Our target is a response regulator receiver domain-containing protein from the Terrabacteria group: MADVRVLVVDDQEPFRRAIAAVVAETDGFVVVASSPSGEESLLSVARLRPDLVLMDVNLPGIDGIEATRRITLAADPPVVVLLSTYDQDEFDLSGCGAAAYLAKAAFGPDRLAAEWAAATSPPIHPEAPACRTRPPPAPTEARRRRPEC

We start from this helical minibinder of 79 residues: SRRRQRRIERKMRALISPGLARDVERALRRFRSGEISAEEVIRRVEALVRRRRSEIPSRAAEARFLLLFYALVGLLKDQ

Predicted starting complex, target first:
């Protein structure tokens, strides 16, 4: 079975290294690249076509929410999971196209595998949000051009 | 917030030995007080982890511990 090909995006090298190590310890996942910025991540997605992008929210230049919006507007986008030092309730994640948001404190091999499985499983009921949350609001009326998930 | 910080610290402590946890906590106290910089606390904790890797049950636990630690330093810098 082919491994899930992962792009890691974080402007801080220690975080990139630690996140990549979590991916390496997760069966069925491999890091194919890491990018230090949202701008570079757009180029890497186009060139490498990863299956999954782990996107830090707090990036210089274009932030992770805006990078995610651009990535997920393209045809056949990768799954994007946002990572941040902050809990989800500190961001409005509607409309950005991310499959999930995880605080870095919740990120680990079991959680990574679970979020990938949830994002790629056929739904038993239609999933409504572009960002997966417990209540699944339909984002058909999502605010345009907001850098929110 | 202080609640989020405490949650992260509990998760960090659960991943390593009590002795290593005490040394990490000592370094973090120095960082909180301003005695050492973020760069210095990162250097010290990375050195502790490298030197005492046998006190960490797996590579996955090590990776998760460092991720939690870097997240904590980021939150503390923003205060």

Let's look at the site. The target offers a hydrophobic surface that includes Pro14, Phe15, Ala18, Ile19, Val22, Ala105 and Phe107. With it come the polar residues Gln12, Thr85 and Tyr86, and the charges of Arg17, Glu25, Asp87 and Lys104.

Nothing here is measured in a lab: the structures are computed, and each outcome reflects how a model rates the interface. We compare each variant with the incumbent, the best design so far. At first that is the starting design, which cannot be placed on the target with confidence.

## E46D

We begin in the binder's third helix with E46D, and predicted affinity decreases. Aspartate keeps the negative charge on a shorter side chain, but neither design has a reliable placement, so there are no contacts to explain the loss. We keep the starting design.

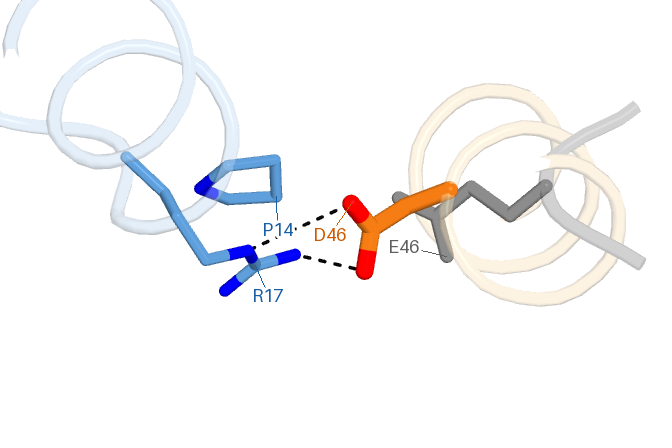
E46D is shown with the old side chain in gray, the new one in orange, and target Pro14 and Arg17 in blue. Dashes in these pictures mark polar contacts in a single prediction; only those that persist from model to model count as bonds in the text.

## A71S

With A71S, in the fourth helix, predicted affinity increases sharply. The binder now takes a defined position, with Ser71 just grazing target Phe15, Thr85, Lys104 and Ala105. A small hydroxyl may suit this partly polar spot, although such light contact hardly explains so large a gain. This variant becomes the incumbent.

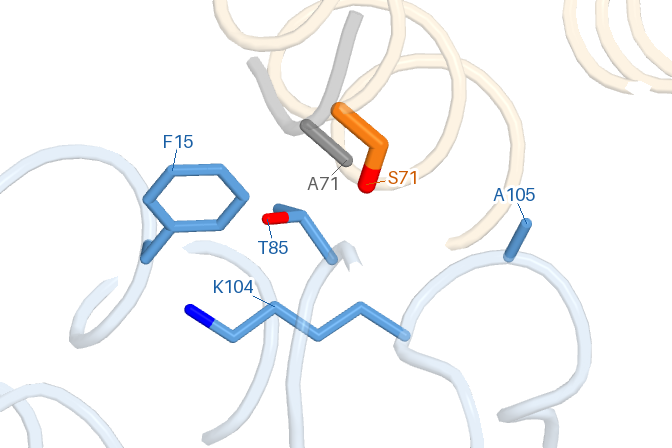
A71S appears among target Phe15, Thr85, Lys104 and Ala105.

## R64E

On the same helix, R64E brings a large decrease in predicted affinity. Arg64 hydrogen bonds to the backbone of target Ala105 and Phe107, whereas glutamate rests against Gly108 and Pro109. Arginine can donate hydrogen bonds to backbone carbonyls and a carboxylate cannot, which probably accounts for the loss. Arg64 stays.

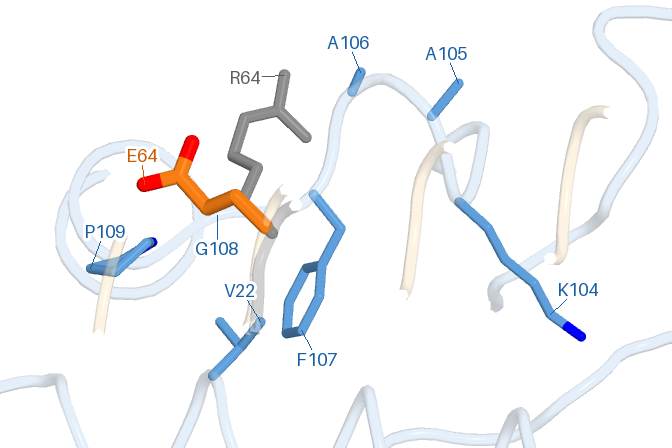
R64E is drawn with target Val22 and the stretch from Lys104 to Pro109.

## E46Y

Back in the third helix we try E46Y, and predicted affinity decreases steeply. The incumbent's Glu46 forms a salt bridge with target Arg17, while the tyrosine variant has no dependable placement. The ring may be hard to accommodate, but this variant alone cannot separate added bulk from lost charge. We set it aside.

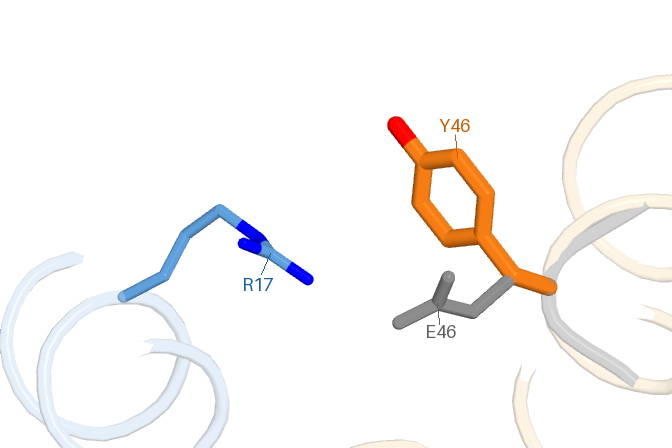
E46Y is laid onto the earlier design's pose, beside target Arg17.

## L68W

For L68W, in the fourth helix, predicted affinity decreases greatly. Leu68 lies against target Ala105. Tryptophan keeps that contact and adds hydrogen bonding to the backbone of Lys104, Ala105 and Phe107, while binder Arg64 gains contact with target Gly108 and Pro109. These additions don't explain the result; perhaps the large indole fits only with strain. We keep leucine.

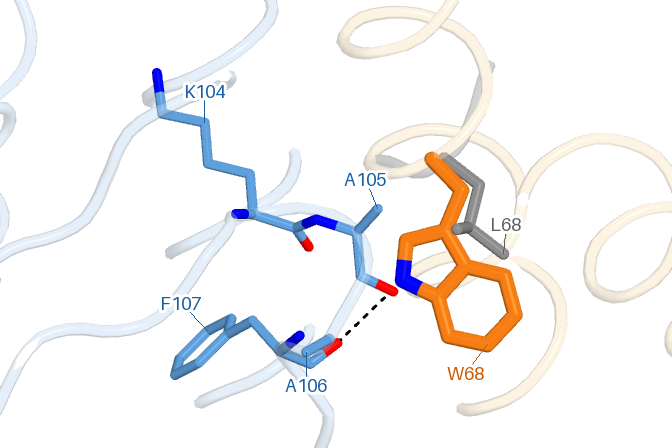
L68W is shown with target Lys104, Ala105, Ala106 and Phe107.

## D78A

Near the end of the fourth helix, D78A decreases predicted affinity by a wide margin. Asp78 hydrogen bonds to target Tyr86, and alanine only brushes that residue. A methyl group cannot accept a hydrogen bond, so the lost polar contact is the likely cause. Asp78 remains.

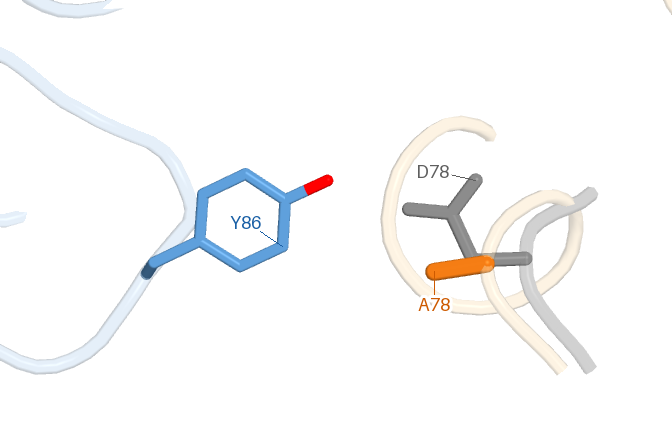
D78A appears next to target Tyr86.

## K11L

Moving to the first helix, K11L leaves predicted affinity essentially unchanged. Lysine skims target Ala105 and Ala106, and leucine skims only Ala105. With so little contact, the choice between a charged and a hydrophobic side chain seems to matter little. The incumbent stands.

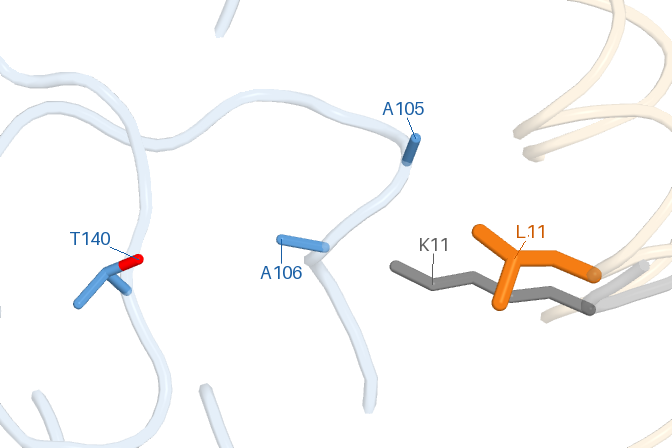
K11L is drawn with target Ala105, Ala106 and Thr140.

## A60N

Early in the fourth helix, A60N produces a large decrease in predicted affinity. Ala60 sits against target Glu25, and with asparagine the binder's position becomes uncertain. The amide's shape or hydrogen bonding needs may fit poorly here, though we have no trustworthy structure to check. We keep alanine.

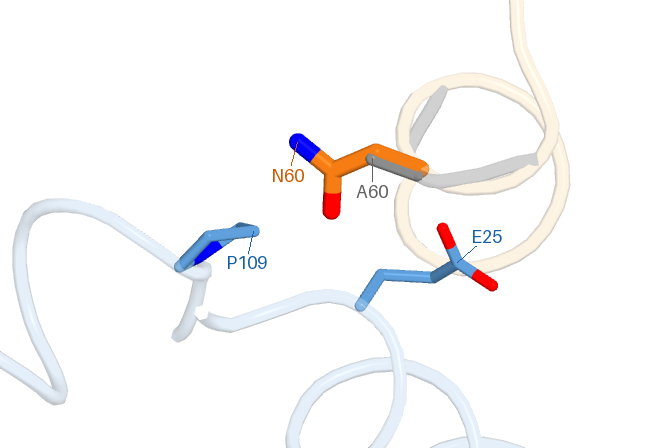
A60N is superimposed on the earlier design's pose, with target Glu25 and Pro109.

## S71E

Now take S71E, in the middle of that helix: predicted affinity decreases sharply. Serine's light contacts with target Phe15, Thr85, Lys104 and Ala105 give way to an unresolved binding arrangement. You might expect glutamate to pair with Lys104, but the space may be too tight for a long, charged group that needs water around it. Ser71 carries forward.

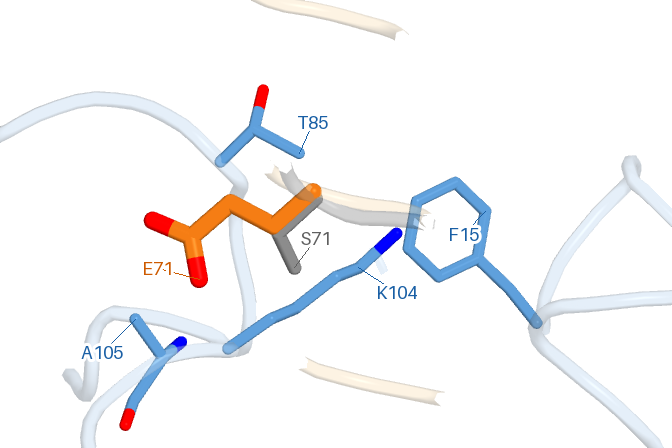
S71E is laid onto the earlier design's pose, among target Phe15, Thr85, Lys104 and Ala105.

## R4Q

In the first helix, R4Q gives a large increase in predicted affinity. Arg4 forms a salt bridge with target Asp87. Glutamine instead lies against Asp87 and hydrogen bonds to it and to the backbone of Thr85, while binder Arg7 takes up a salt bridge with Asp87. The shorter, neutral amide plausibly fits this target loop better and leaves the charge pairing to its neighbor. Our incumbent is now R4Q/A71S.

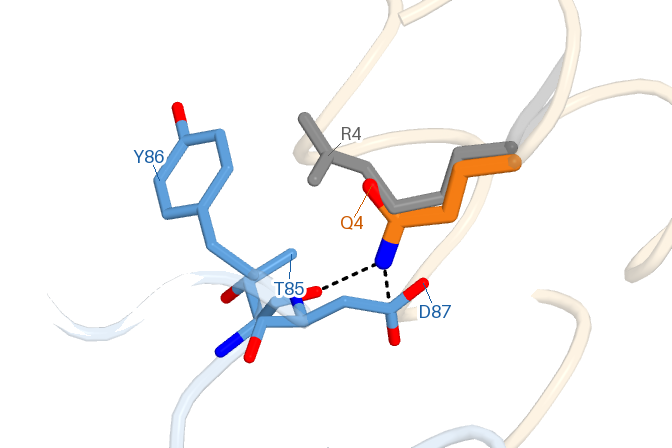
R4Q is shown beside target Thr85, Tyr86 and Asp87.

## R59N

With R59N, early in the fourth helix, predicted affinity holds about steady. Arginine both touches target Glu25 and forms a salt bridge with it, and asparagine keeps only the touch. That charge pair seems to add little, perhaps because water competes for it. The mutation is not kept.

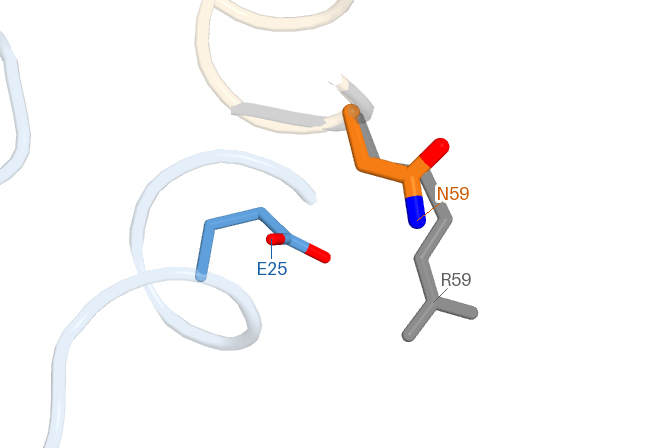
R59N appears with target Glu25.

## E46Q

Next comes E46Q in the third helix, with no real change in predicted affinity. Glutamine gives up the salt bridge to target Arg17 and merely grazes Pro14, and binder Tyr70 loses its hydrogen bond to Arg17 too. So these bonds look dispensable, and tyrosine's earlier trouble at position 46 more likely comes from bulk than from lost charge. Glu46 stays.

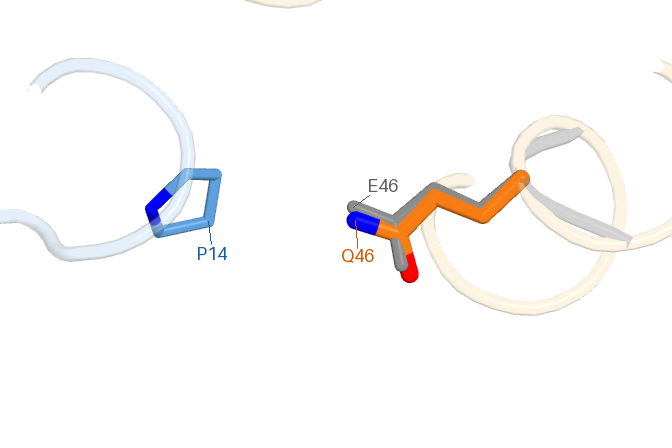
E46Q is drawn near target Pro14, with the old binder laid onto the new pose.

## K11G

Removing a first-helix side chain with K11G leaves predicted affinity about where it is. Lysine's faint contacts with target Ala105 and Ala106 disappear, and binder Arg64 gains packing against target Phe107. Together with the leucine variant, this suggests that the side chain at position 11 contributes little. We continue with lysine.

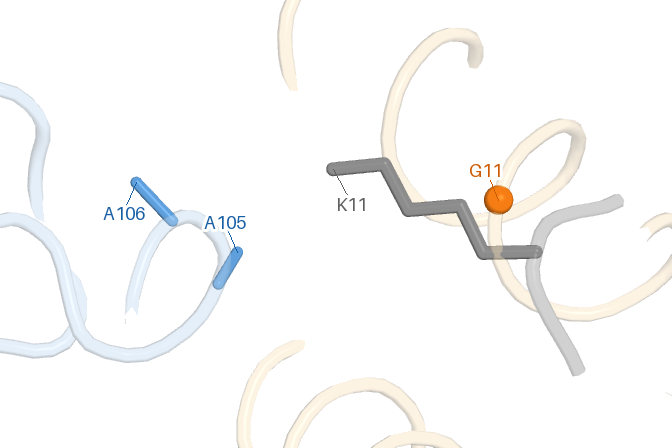
K11G is shown with target Ala105 and Ala106.

## G74Q

When we make G74Q in the fourth helix, predicted affinity increases. Glycine has no consistent contact with the target, whereas glutamine hydrogen bonds to target Gln12 and settles against Phe15 and Thr85. It appears to fill unused space while giving its amide a partner, and replacing glycine may also steady the helix. The incumbent becomes R4Q/A71S/G74Q.

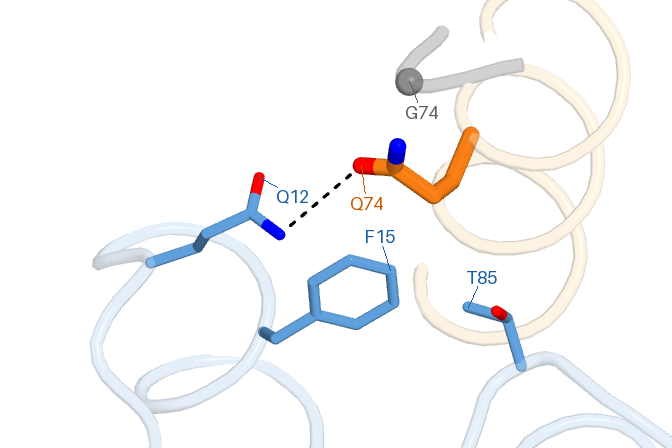
G74Q appears among target Gln12, Phe15 and Thr85.

## L67V

Two turns earlier on that helix, L67V has little effect on predicted affinity. Leucine nestles among target Phe15, Ala18, Ile19, Lys104 and Phe107. Valine loses the phenylalanines but keeps the rest, and binder Arg59 gains a salt bridge with target Glu25. A smaller hydrophobic residue seems adequate, possibly with help from that bridge. We retain Leu67.

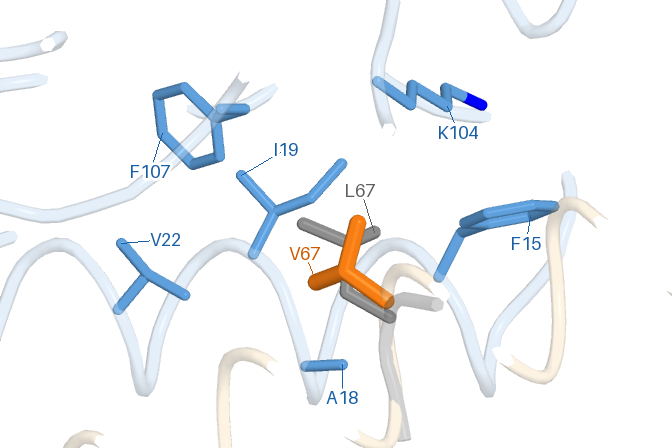
L67V is drawn with target Phe15, Ala18, Ile19, Val22, Lys104 and Phe107.

## A60T

After A60T, also in the fourth helix, predicted affinity is much the same. The contact shifts from target Glu25 with alanine to Pro109 with threonine. Since threonine is also larger and more polar than alanine, those traits alone don't explain the asparagine result. Shape may matter, as may the mutations adopted in between. Ala60 remains.

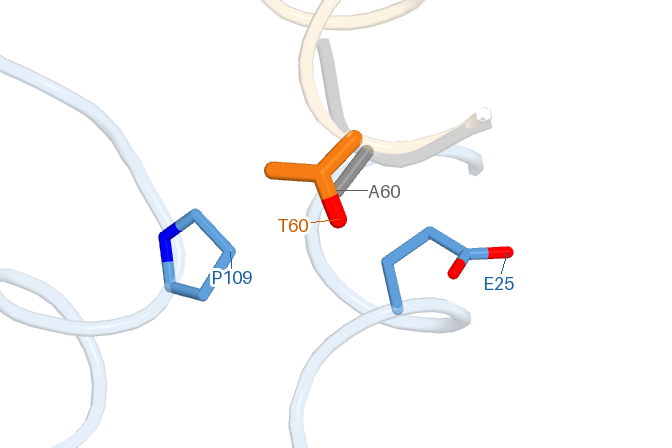
A60T is shown with target Glu25 and Pro109.

## R2N

At the start of the first helix, R2N makes no appreciable difference to predicted affinity. Neither arginine nor asparagine keeps a lasting contact with the target, which is presumably why. The incumbent is unchanged.

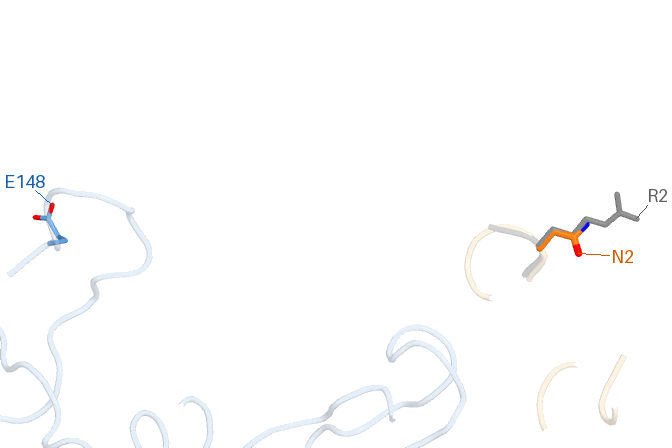
R2N appears with target Glu148.

## Y70V

With Y70V in the fourth helix, predicted affinity stays roughly level. Tyrosine lies over target Pro14, Phe15 and Ala18 and hydrogen bonds to Arg17, while valine keeps just Pro14 and Phe15. Elsewhere, binder Ile42 gains contact with target Pro14, and binder Leu67 loses target Ile19. Covering Pro14 and Phe15 may be enough, and bonding to Arg17 again looks optional. We keep Tyr70.

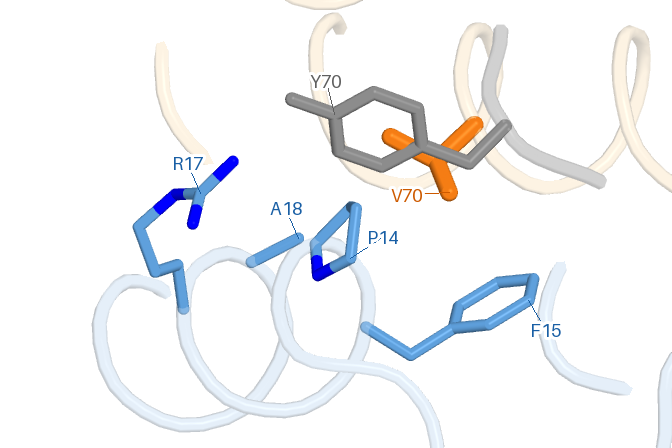
Y70V is drawn with target Pro14, Phe15, Arg17 and Ala18.

## What this target wants

The best design overall is R4Q/A71S/G74Q, with a confidently modelled interface and a predicted affinity far above that of the start: SRRQQRRIERKMRALISPGLARDVERALRRFRSGEISAEEVIRRVEALVRRRRSEIPSRAAEARFLLLFYSLVQLLKDQ

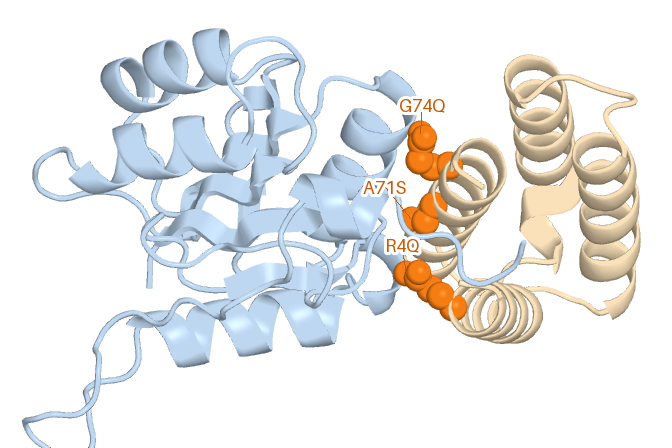
The whole final complex shows the target in pale blue and the binder in pale orange, with side chains that differ from the start as orange spheres.

The predictions favor a binder that lays its fourth helix along the target's hydrophobic surface. Binder Ala63 meets target Ala21 and Val22, binder Leu67 and Tyr70 cover the area around target Phe15, and binder Leu75 rests on target Thr85 and Tyr86. Positions 67 and 70 each tolerate valine, while 63 and 75 are untested.

Around that packing, they favor well-placed polar groups: arginine at 64 for the target backbone at Ala105 and Phe107, aspartate at 78 for target Tyr86, a small serine at 71, and glutamine at 74 to reach target Gln12. From the first helix, glutamine at 4 works alongside Arg7 at the target's Thr85 to Asp87 loop. By contrast, the salt bridges from binder positions 46 and 59 each seem expendable, as do the original side chains at 2 and 11.

The predictions argue against glutamate at 64 or 71, tryptophan at 68, tyrosine at 46, asparagine at 60 and alanine at 78. Aspartate at 46 is also disfavored, though it is tested only in the starting design. On this target, extra contacts seem to raise predicted affinity only when the side chain's size and chemistry suit the spot.